Substitutions in a nanobody against a DUF4367 protein

The target is a DUF4367 domain-containing protein from Bacillaceae, and the sequence used may be a single domain of it.

Target sequence: MILLFVVGCSNGQTLTKYNHDQLSEDLKKEGIDPKLPTRFPMAVKDAKIQMPPHKSAIYSVMFNGGDGEVFDLRIHSGDVTFEGDFEKEEVKINGKDGFYTEDKAGLDVNWKDGDYFYILSYQTIGLDTEVTKETMIEIAESFR

Starting nanobody: EVQLVESGGGLVQAGGSLRLSCVASGIIPENSLMAWYRQPPGNERDWVATIRRIVGQYADSVKGRFTVSRDNAKNTLYLQMNSLEPEDTATYYCWDERLQIWGQGTLVTVSS

This is the structural model for those sequences.
Amino acid sequence: MILLFVVGCSNGQTLTKYNHDQLSEDLKKEGIDPKLPTRFPMAVKDAKIQMPPHKSAIYSVMFNGGDGEVFDLRIHSGDVTFEGDFEKEEVKINGKDGFYTEDKAGLDVNWKDGDYFYILSYQTIGLDTEVTKETMIEIAESFR
Amino acid sequence: EVQLVESGGGLVQAGGSLRLSCVASGIIPENSLMAWYRQPPGNERDWVATIRRIVGQYADSVKGRFTVSRDNAKNTLYLQMNSLEPEDTATYYCWDERLQIWGQGTLVTVSS
């Protein structure tokens, strides 16, 4: 009974499984093979790749939910830089260093894993689906 | 209807510097990523640099020489180009991800 939760995810909510097989195939056709989320706080209706106009190190995926939820995933192939000063909160994503930001542009979780730098974003606007920092971290830790 | 307008191009000798600007005429979505591309004469448009908030990324050919930055208060994207080489000669374009729009371009010519 007590071992029901050893991880201490007291702030998480029950996440819905997402099957990323088709998205993974589509991104492989573009020449990249990133890890992708397997869980969201809502059912995902579709995932749309926003294609770069030409060869690019960056791909964007919009995950749309049934009630208007939109998660944006940006996948940077290779190393990134940090420009200017900002306040950020350091976090761990499956033991890897990352950071979290929250401002008028929404909630962001940023981390590097393998050859990719990931930015998962959610803009908080009056929906019933509740998305917190902990929600964002749980989604990020679902990447496989 | 948002338009992107680049400026700051011109003729410069190898080793020189230029600063390009891209001014948006309207509201850019707050979560949008912006980028610089360039099209060398007779070639396809190539990616140069990208920035969203404080996260930037550069093509290998320009790392260490070029710096992208964004001033949201002025609705402006910048590209600082240092140590310019003849191979940097191109028309430089600003691009916005969420709106999927391009500027008209600004020509940079680097002479030897």

The target site lies largely on strands, where hydrophobic Ile58, Phe99, Phe117 and Ile119 mix with polar Asp72, Arg74, His76 and Asp108. Target loops add Pro53, His54, Phe86 and the stretch from Gly78 to Glu83.

Numbering runs sequentially along each chain rather than by an antibody scheme, and every substitution is in the binder. Nothing here is measured in a lab: structures and effects on binding alike are computed predictions.

1. Problem: What does G56A, in CDR2, do to the starting design? Solution: It is predicted to boost binding, and this variant becomes the current lead. Ala56 keeps glycine's backbone-to-backbone hydrogen bond with target Thr81, though a further hydrogen bond to that residue goes. The contacts do not clearly explain the gain; alanine may help by making the backbone less flexible.

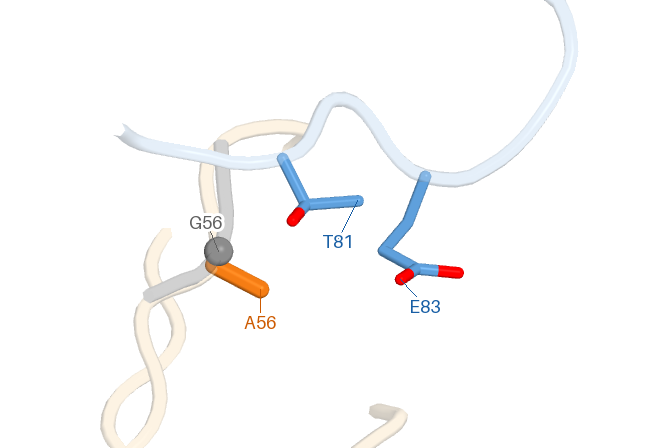
G56A beside target Thr81 and Glu83, with the old side chain gray, the new one orange and target residues blue. The close-ups each come from a single predicted structure, whose polar contacts are dashed; only those that persist from model to model count as bonds in the text.

2. Problem: How does A56F+Q57L, in CDR2, fare? Solution: Computed binding goes down, so the current lead stays. Phe56 adds contact with target Glu83. Leu57 still touches target Ile58 and His76 but cannot make glutamine's hydrogen bonds to His76 and the backbone of Ser77 and Asp79. Losing them is a plausible cause, although neither substitution is isolated.

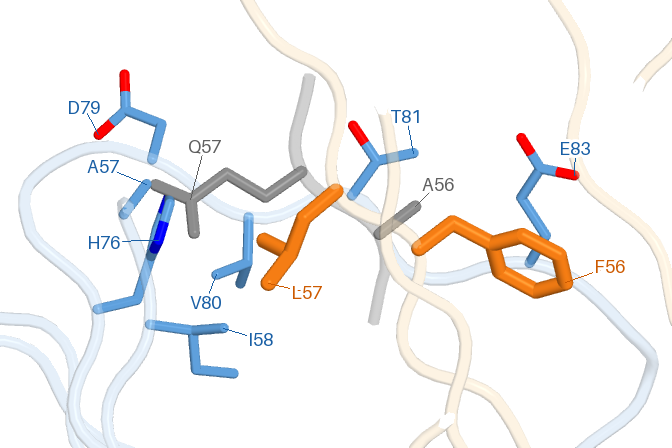
A56F+Q57L with target Ile58, His76, Asp79, Thr81 and Glu83.

3. Problem: What follows from R53L+V55I+R98N, across CDR2 and CDR3? Solution: The calculation disfavors this variant, and it is dropped. Removing the arginines removes salt bridges from binder position 53 to target Asp103 and Asp108, and from position 98 to target Asp72. Ile55 retains valine's hydrophobic partners and also reaches target Asn110. Either lost charge pairing or added bulk could be responsible.

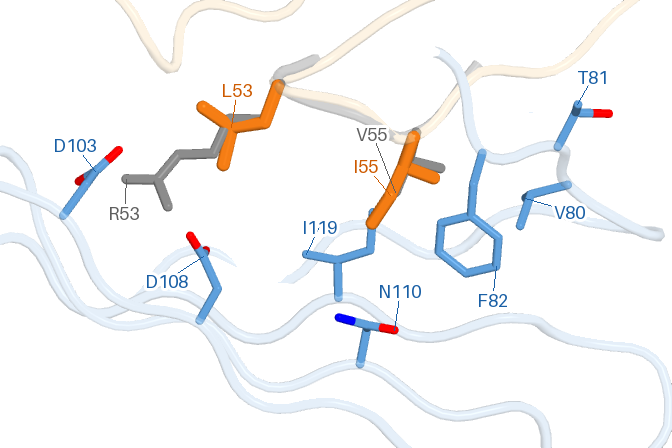
R53L+V55I among target Val80, Phe82, Asp103, Asp108 and Asn110.

4. Problem: What is the effect of V55N+A56Y+Y58R, all in CDR2? Solution: Computed binding falls sharply, and the current lead stands. Val55 nestles against target Val80, Phe82, Phe117 and Ile119, whereas Asn55 keeps only Phe82, suggesting that an amide suits this greasy patch poorly. Tyr56 also loses the backbone pairing with target Thr81. A salt bridge from Arg58 to target Glu83 evidently does not compensate.

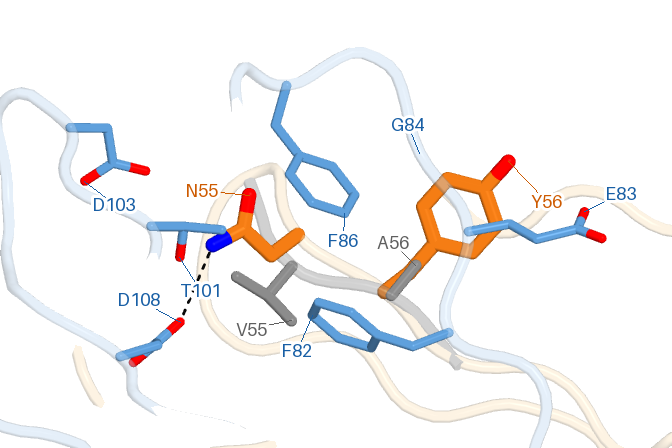
V55N+A56Y near target Phe82, Glu83 and Gly84, with the old binder laid onto the new pose.

5. Problem: How does N31Y+Q57D, in CDR1 and CDR2, compare with the current lead? Solution: It is predicted to diminish binding greatly and is set aside. Tyr31 trades asparagine's hydrogen bonds with target Asp72 and Arg74 for bonding to target Gln123. Asp57, shorter than glutamine and charged, only grazes target His76 and Val80. Disrupted hydrogen bonding at either position could account for the loss.

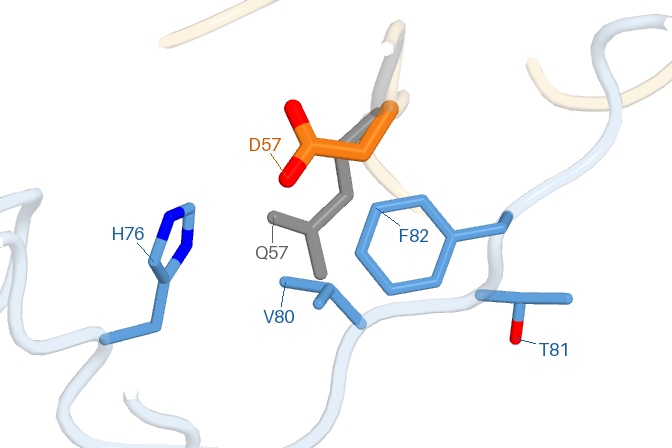
Q57D near target His76 and Val80, with the old binder laid onto the new pose.

6. Problem: What happens with R52A+A56G in CDR2? Solution: Computed binding goes down, and neither substitution is kept. Ala52 gives up arginine's salt bridge to target Asp108, its hydrogen bond to target Ser121 and most of its contact with target Arg74. Gly56 undoes the earlier gain, however, so this variant does not show that arginine is needed.

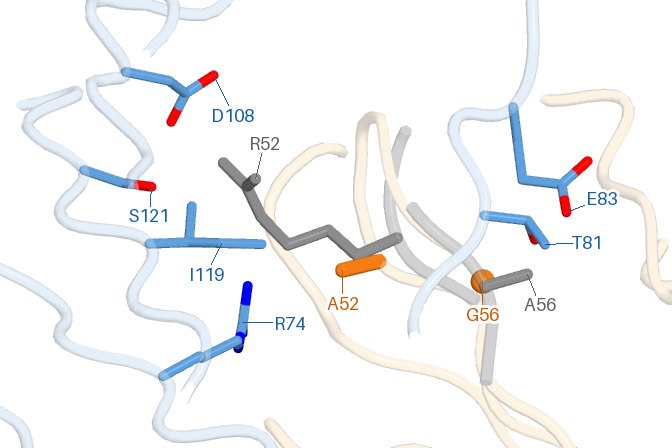
R52A+A56G with target Arg74, Thr81, Asp108 and Ser121.

7. Problem: What does R53L+R98K+L99N do in CDR2 and CDR3? Solution: Predicted binding is essentially unchanged, and the current lead stays. Leu53 exchanges salt bridges to target Asp103 and Asp108 for contact with target Phe86. Lys98 loses the bridge to target Asp72, while position 99 makes no lasting contact before or after. These bridges seem dispensable here, which casts some suspicion on V55I in variant 3.

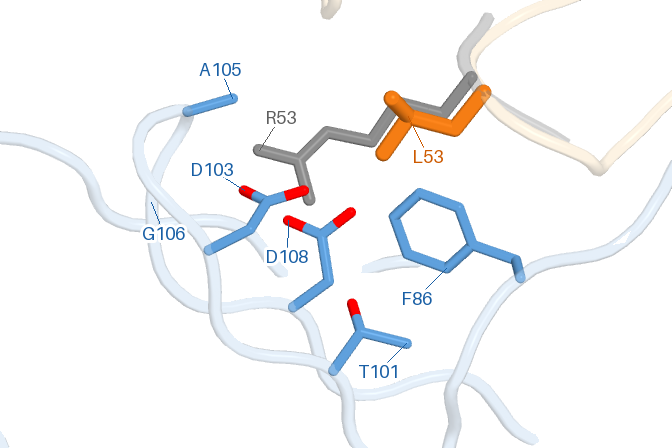
R53L among target Phe86, Asp103 and Asp108.

8. Problem: How does R53T+I54L+E97N, in the same loops, turn out? Solution: It is strongly disfavored by the calculation and discarded. In the current lead, Arg53 pairs with target aspartates, Ile54 lies against target Phe82, Phe86 and Phe99, and Glu97 bonds to target Ser60 and Arg74. The variant cannot be placed reliably on the target, so no new contacts are available to explain the result.

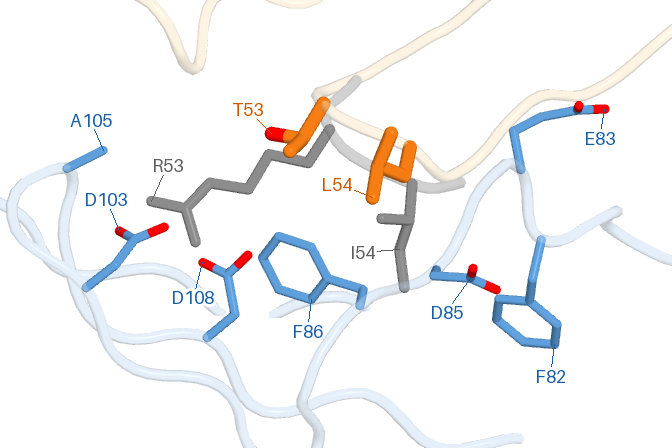
R53T+I54L near target Phe82, Phe86, Asp103 and Asp108, with the variant laid onto the earlier design's pose.

9. Problem: What comes of E30S+I54V, in CDR1 and CDR2? Solution: Computed binding goes up, making this the current lead. Ser30 only brushes target Asp103 and Ala105, while neighboring binder Asn31 gains a hydrogen bond to the backbone of target Ala105. The smaller Val54 keeps its backbone bond to target Glu83 and contact with target Phe86. Removing a negative charge near Asp103 may help, but the substitutions cannot be credited separately.

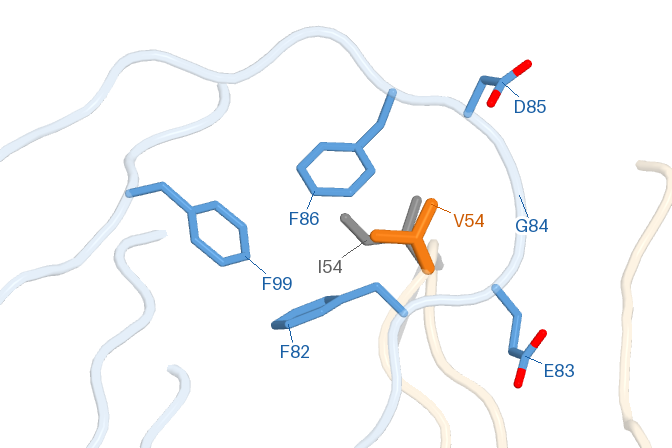
I54V beside target Phe82, Glu83, Phe86 and Phe99.

10. Problem: How does L33Y+R53K+Q57E, in CDR1 and CDR2, fare? Solution: It is predicted to diminish binding substantially and is not kept. Tyr33 touches target Arg74 as leucine does, and Lys53 preserves the bridges to target Asp103 and Asp108. Glu57 still bonds to target His76 but loses the backbone of target Ser77 and Asp79, probably because it lacks glutamine's hydrogen bond donor. That loss may contribute.

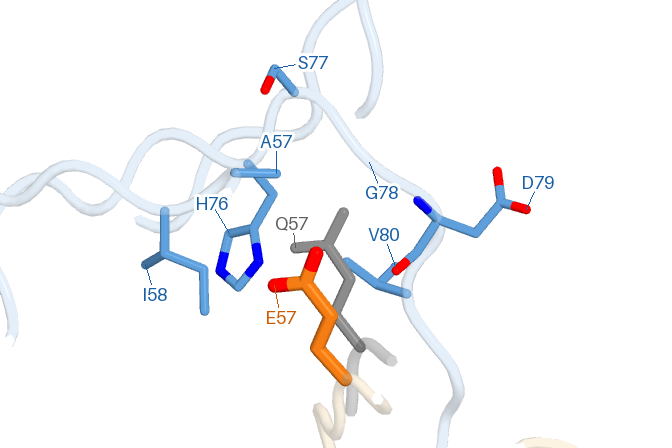
Q57E with target Ile58, His76, Ser77 and Asp79.

11. Problem: What does R53K do alone? Solution: Computed binding holds about level, so the current lead keeps Arg53. Lysine supplies the same positive charge to target Asp103 and Asp108. The drop in variant 10 therefore more likely comes from L33Y, Q57E or the combination.

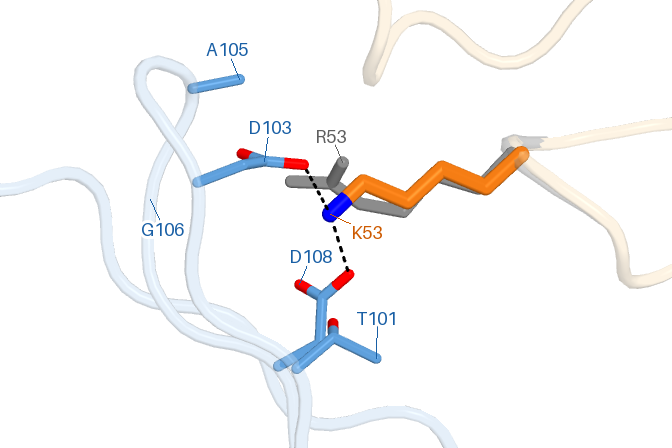
R53K near target Thr101, Asp103 and Asp108.

12. Problem: What is the effect of L33Y+V55I, in CDR1 and CDR2? Solution: The calculation strongly disfavors it, and the current lead stands. Tyr33 remains against target Arg74, but binder Arg52 no longer rests on that residue. Ile55 keeps target Val80, Phe82 and Ile119 while losing Phe117. These modest shifts do not fully explain so large a drop; either enlarged side chain may fit poorly.

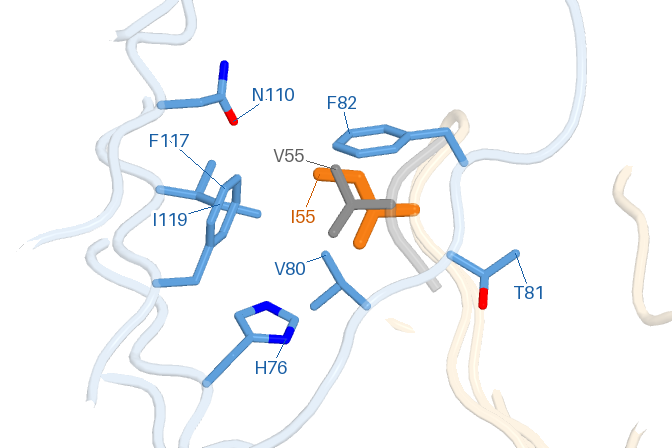
V55I among target Val80, Phe82, Phe117 and Ile119.

13. Problem: What happens when CDR2 takes T50F+R52W+A56I? Solution: Computed binding goes far down, and the variant is dropped. Phe50 touches target Ala57 as well as Ile58, and Ile56 keeps the backbone pairing with target Thr81. Trp52 lies against target Arg74, Asp108 and Ile119 without arginine's polar bonds. The combined bulk may be too much for this partly charged surface.

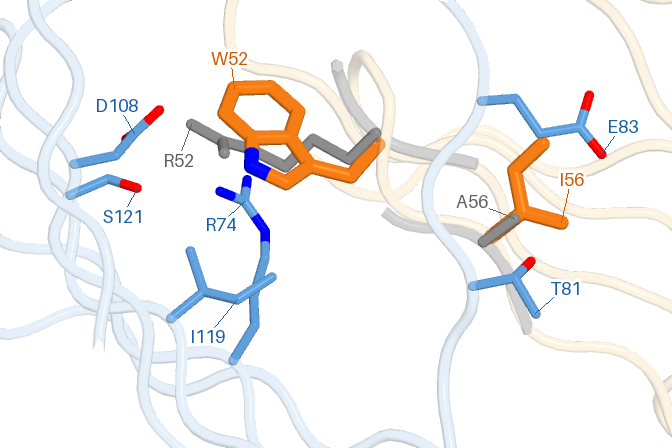
R52W+A56I with target Arg74, Thr81, Asp108 and Ile119.

14. Problem: How does R52E+Y58L+W95Y, in CDR2 and CDR3, compare? Solution: It is favored by the calculation and becomes the current lead. Arg52 bridges to target Asp108 but sits near the like charge of target Arg74. Glu52 instead lies against target Arg74 and Ile119 and hydrogen-bonds to target His76, while binder Ser30 and Asn31 gain bonds to target Asp103 and Asp108, respectively. Leu58 loses tyrosine's bond to target Glu83, and Tyr95 keeps tryptophan's contact with target Pro53. Relief of charge repulsion is a reasonable inference, though R52E is not isolated.

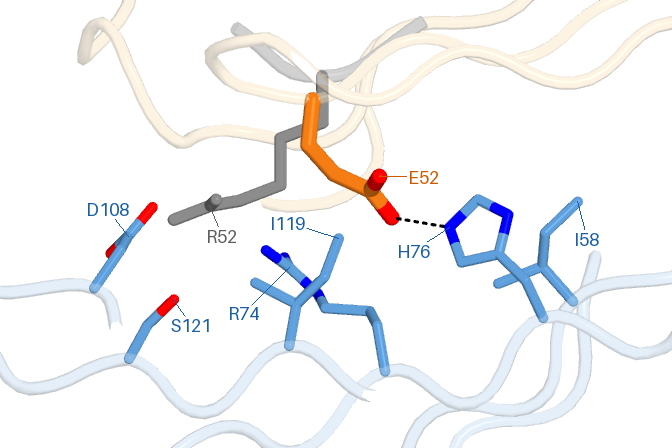
R52E among target Arg74, His76, Asp108 and Ile119.

15. Problem: What follows from S30A+N31V+V55I, in CDR1 and CDR2? Solution: The variant is predicted to diminish binding greatly and is set aside. Nonpolar Ala30 and Val31 cannot maintain the hydrogen bonds to target Asp103 and Asp108, although Val31 touches target Ser121 and Gln123. Ile55 loses target Val80. Both the missing polar groups and the larger residue at position 55 could contribute.

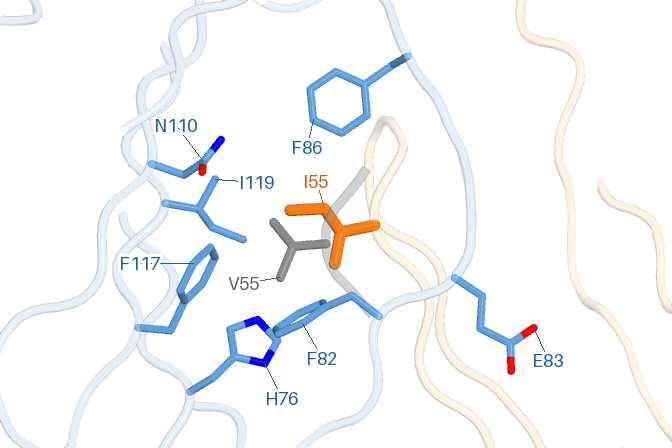
V55I beside target Phe82, Phe117 and Ile119.

16. Problem: What does S30E+R53L+Y95W, spanning the three CDRs, do? Solution: Computed binding drops steeply, leaving the current lead in place. Glu30 replaces serine's hydrogen bond to target Asp103 with a nearby like charge. Leu53 loses salt bridges to target Asp103 and Asp108 and hydrogen bonds to target Thr101 and Gly106, while Trp95 still touches target Pro53. Since variant 7 tolerates R53L, the trouble may be adding an acid here while also removing a positive charge.

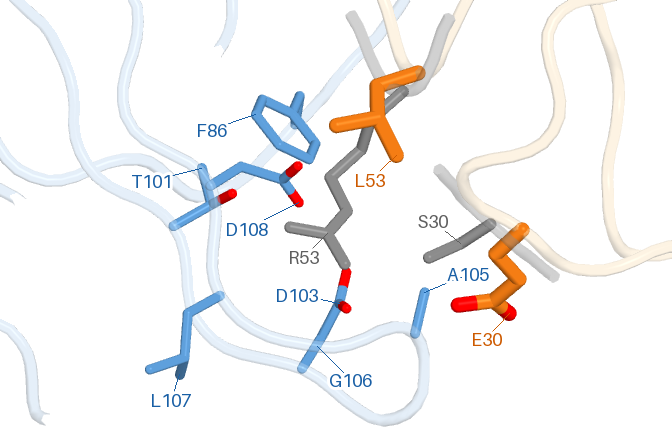
S30E+R53L with target Thr101, Asp103, Gly106 and Asp108.

The best design overall is variant 14, which carries E30S+R52E+I54V+G56A+Y58L+W95Y relative to the start. Its predicted binding is far better than the starting nanobody's, and its interface is modelled with confidence.

Final sequence: EVQLVESGGGLVQAGGSLRLSCVASGIIPSNSLMAWYRQPPGNERDWVATIERVVAQLADSVKGRFTVSRDNAKNTLYLQMNSLEPEDTATYYCYDERLQIWGQGTLVTVSS

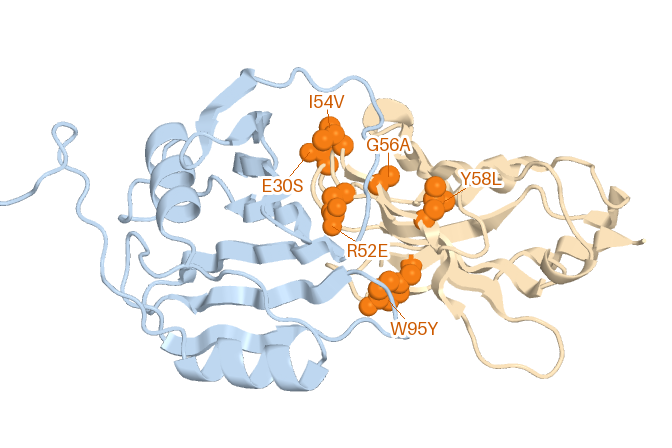
The whole final complex, with the target pale blue, the binder pale orange and side chains that differ from the start as orange spheres.

The predictions favor a binder whose CDR2 carries the interface, pairing its backbone with target Thr81 and Glu83. Compact side chains suit this stretch: Val54 near target Phe86, Val55 against target Val80, Phe82, Phe117 and Ile119, and alanine rather than glycine at position 56. Polar partners flank them, with Glu52 beside target Arg74 and His76, and Gln57 bonding to His76 and the adjacent target backbone.

Near target Asp103 and Asp108, the predictions favor small, neutral hydrogen bonders, Ser30 and Asn31, alongside Arg53, where lysine also appears acceptable. In CDR3, Glu97 pairs with target Arg74. Binder aromatics Tyr37, Tyr95 and Trp102 surround target Pro53, and binder Trp47 covers target Ile58.

The calculation disfavors variants that replace Val55, Gln57 or Asn31, return an acid to position 30, or put bulky groups at positions 33, 50 or 56. Each of those substitutions comes with others, so these cautions are inferences, best supported at positions 55 and 57, where the losses recur across different combinations.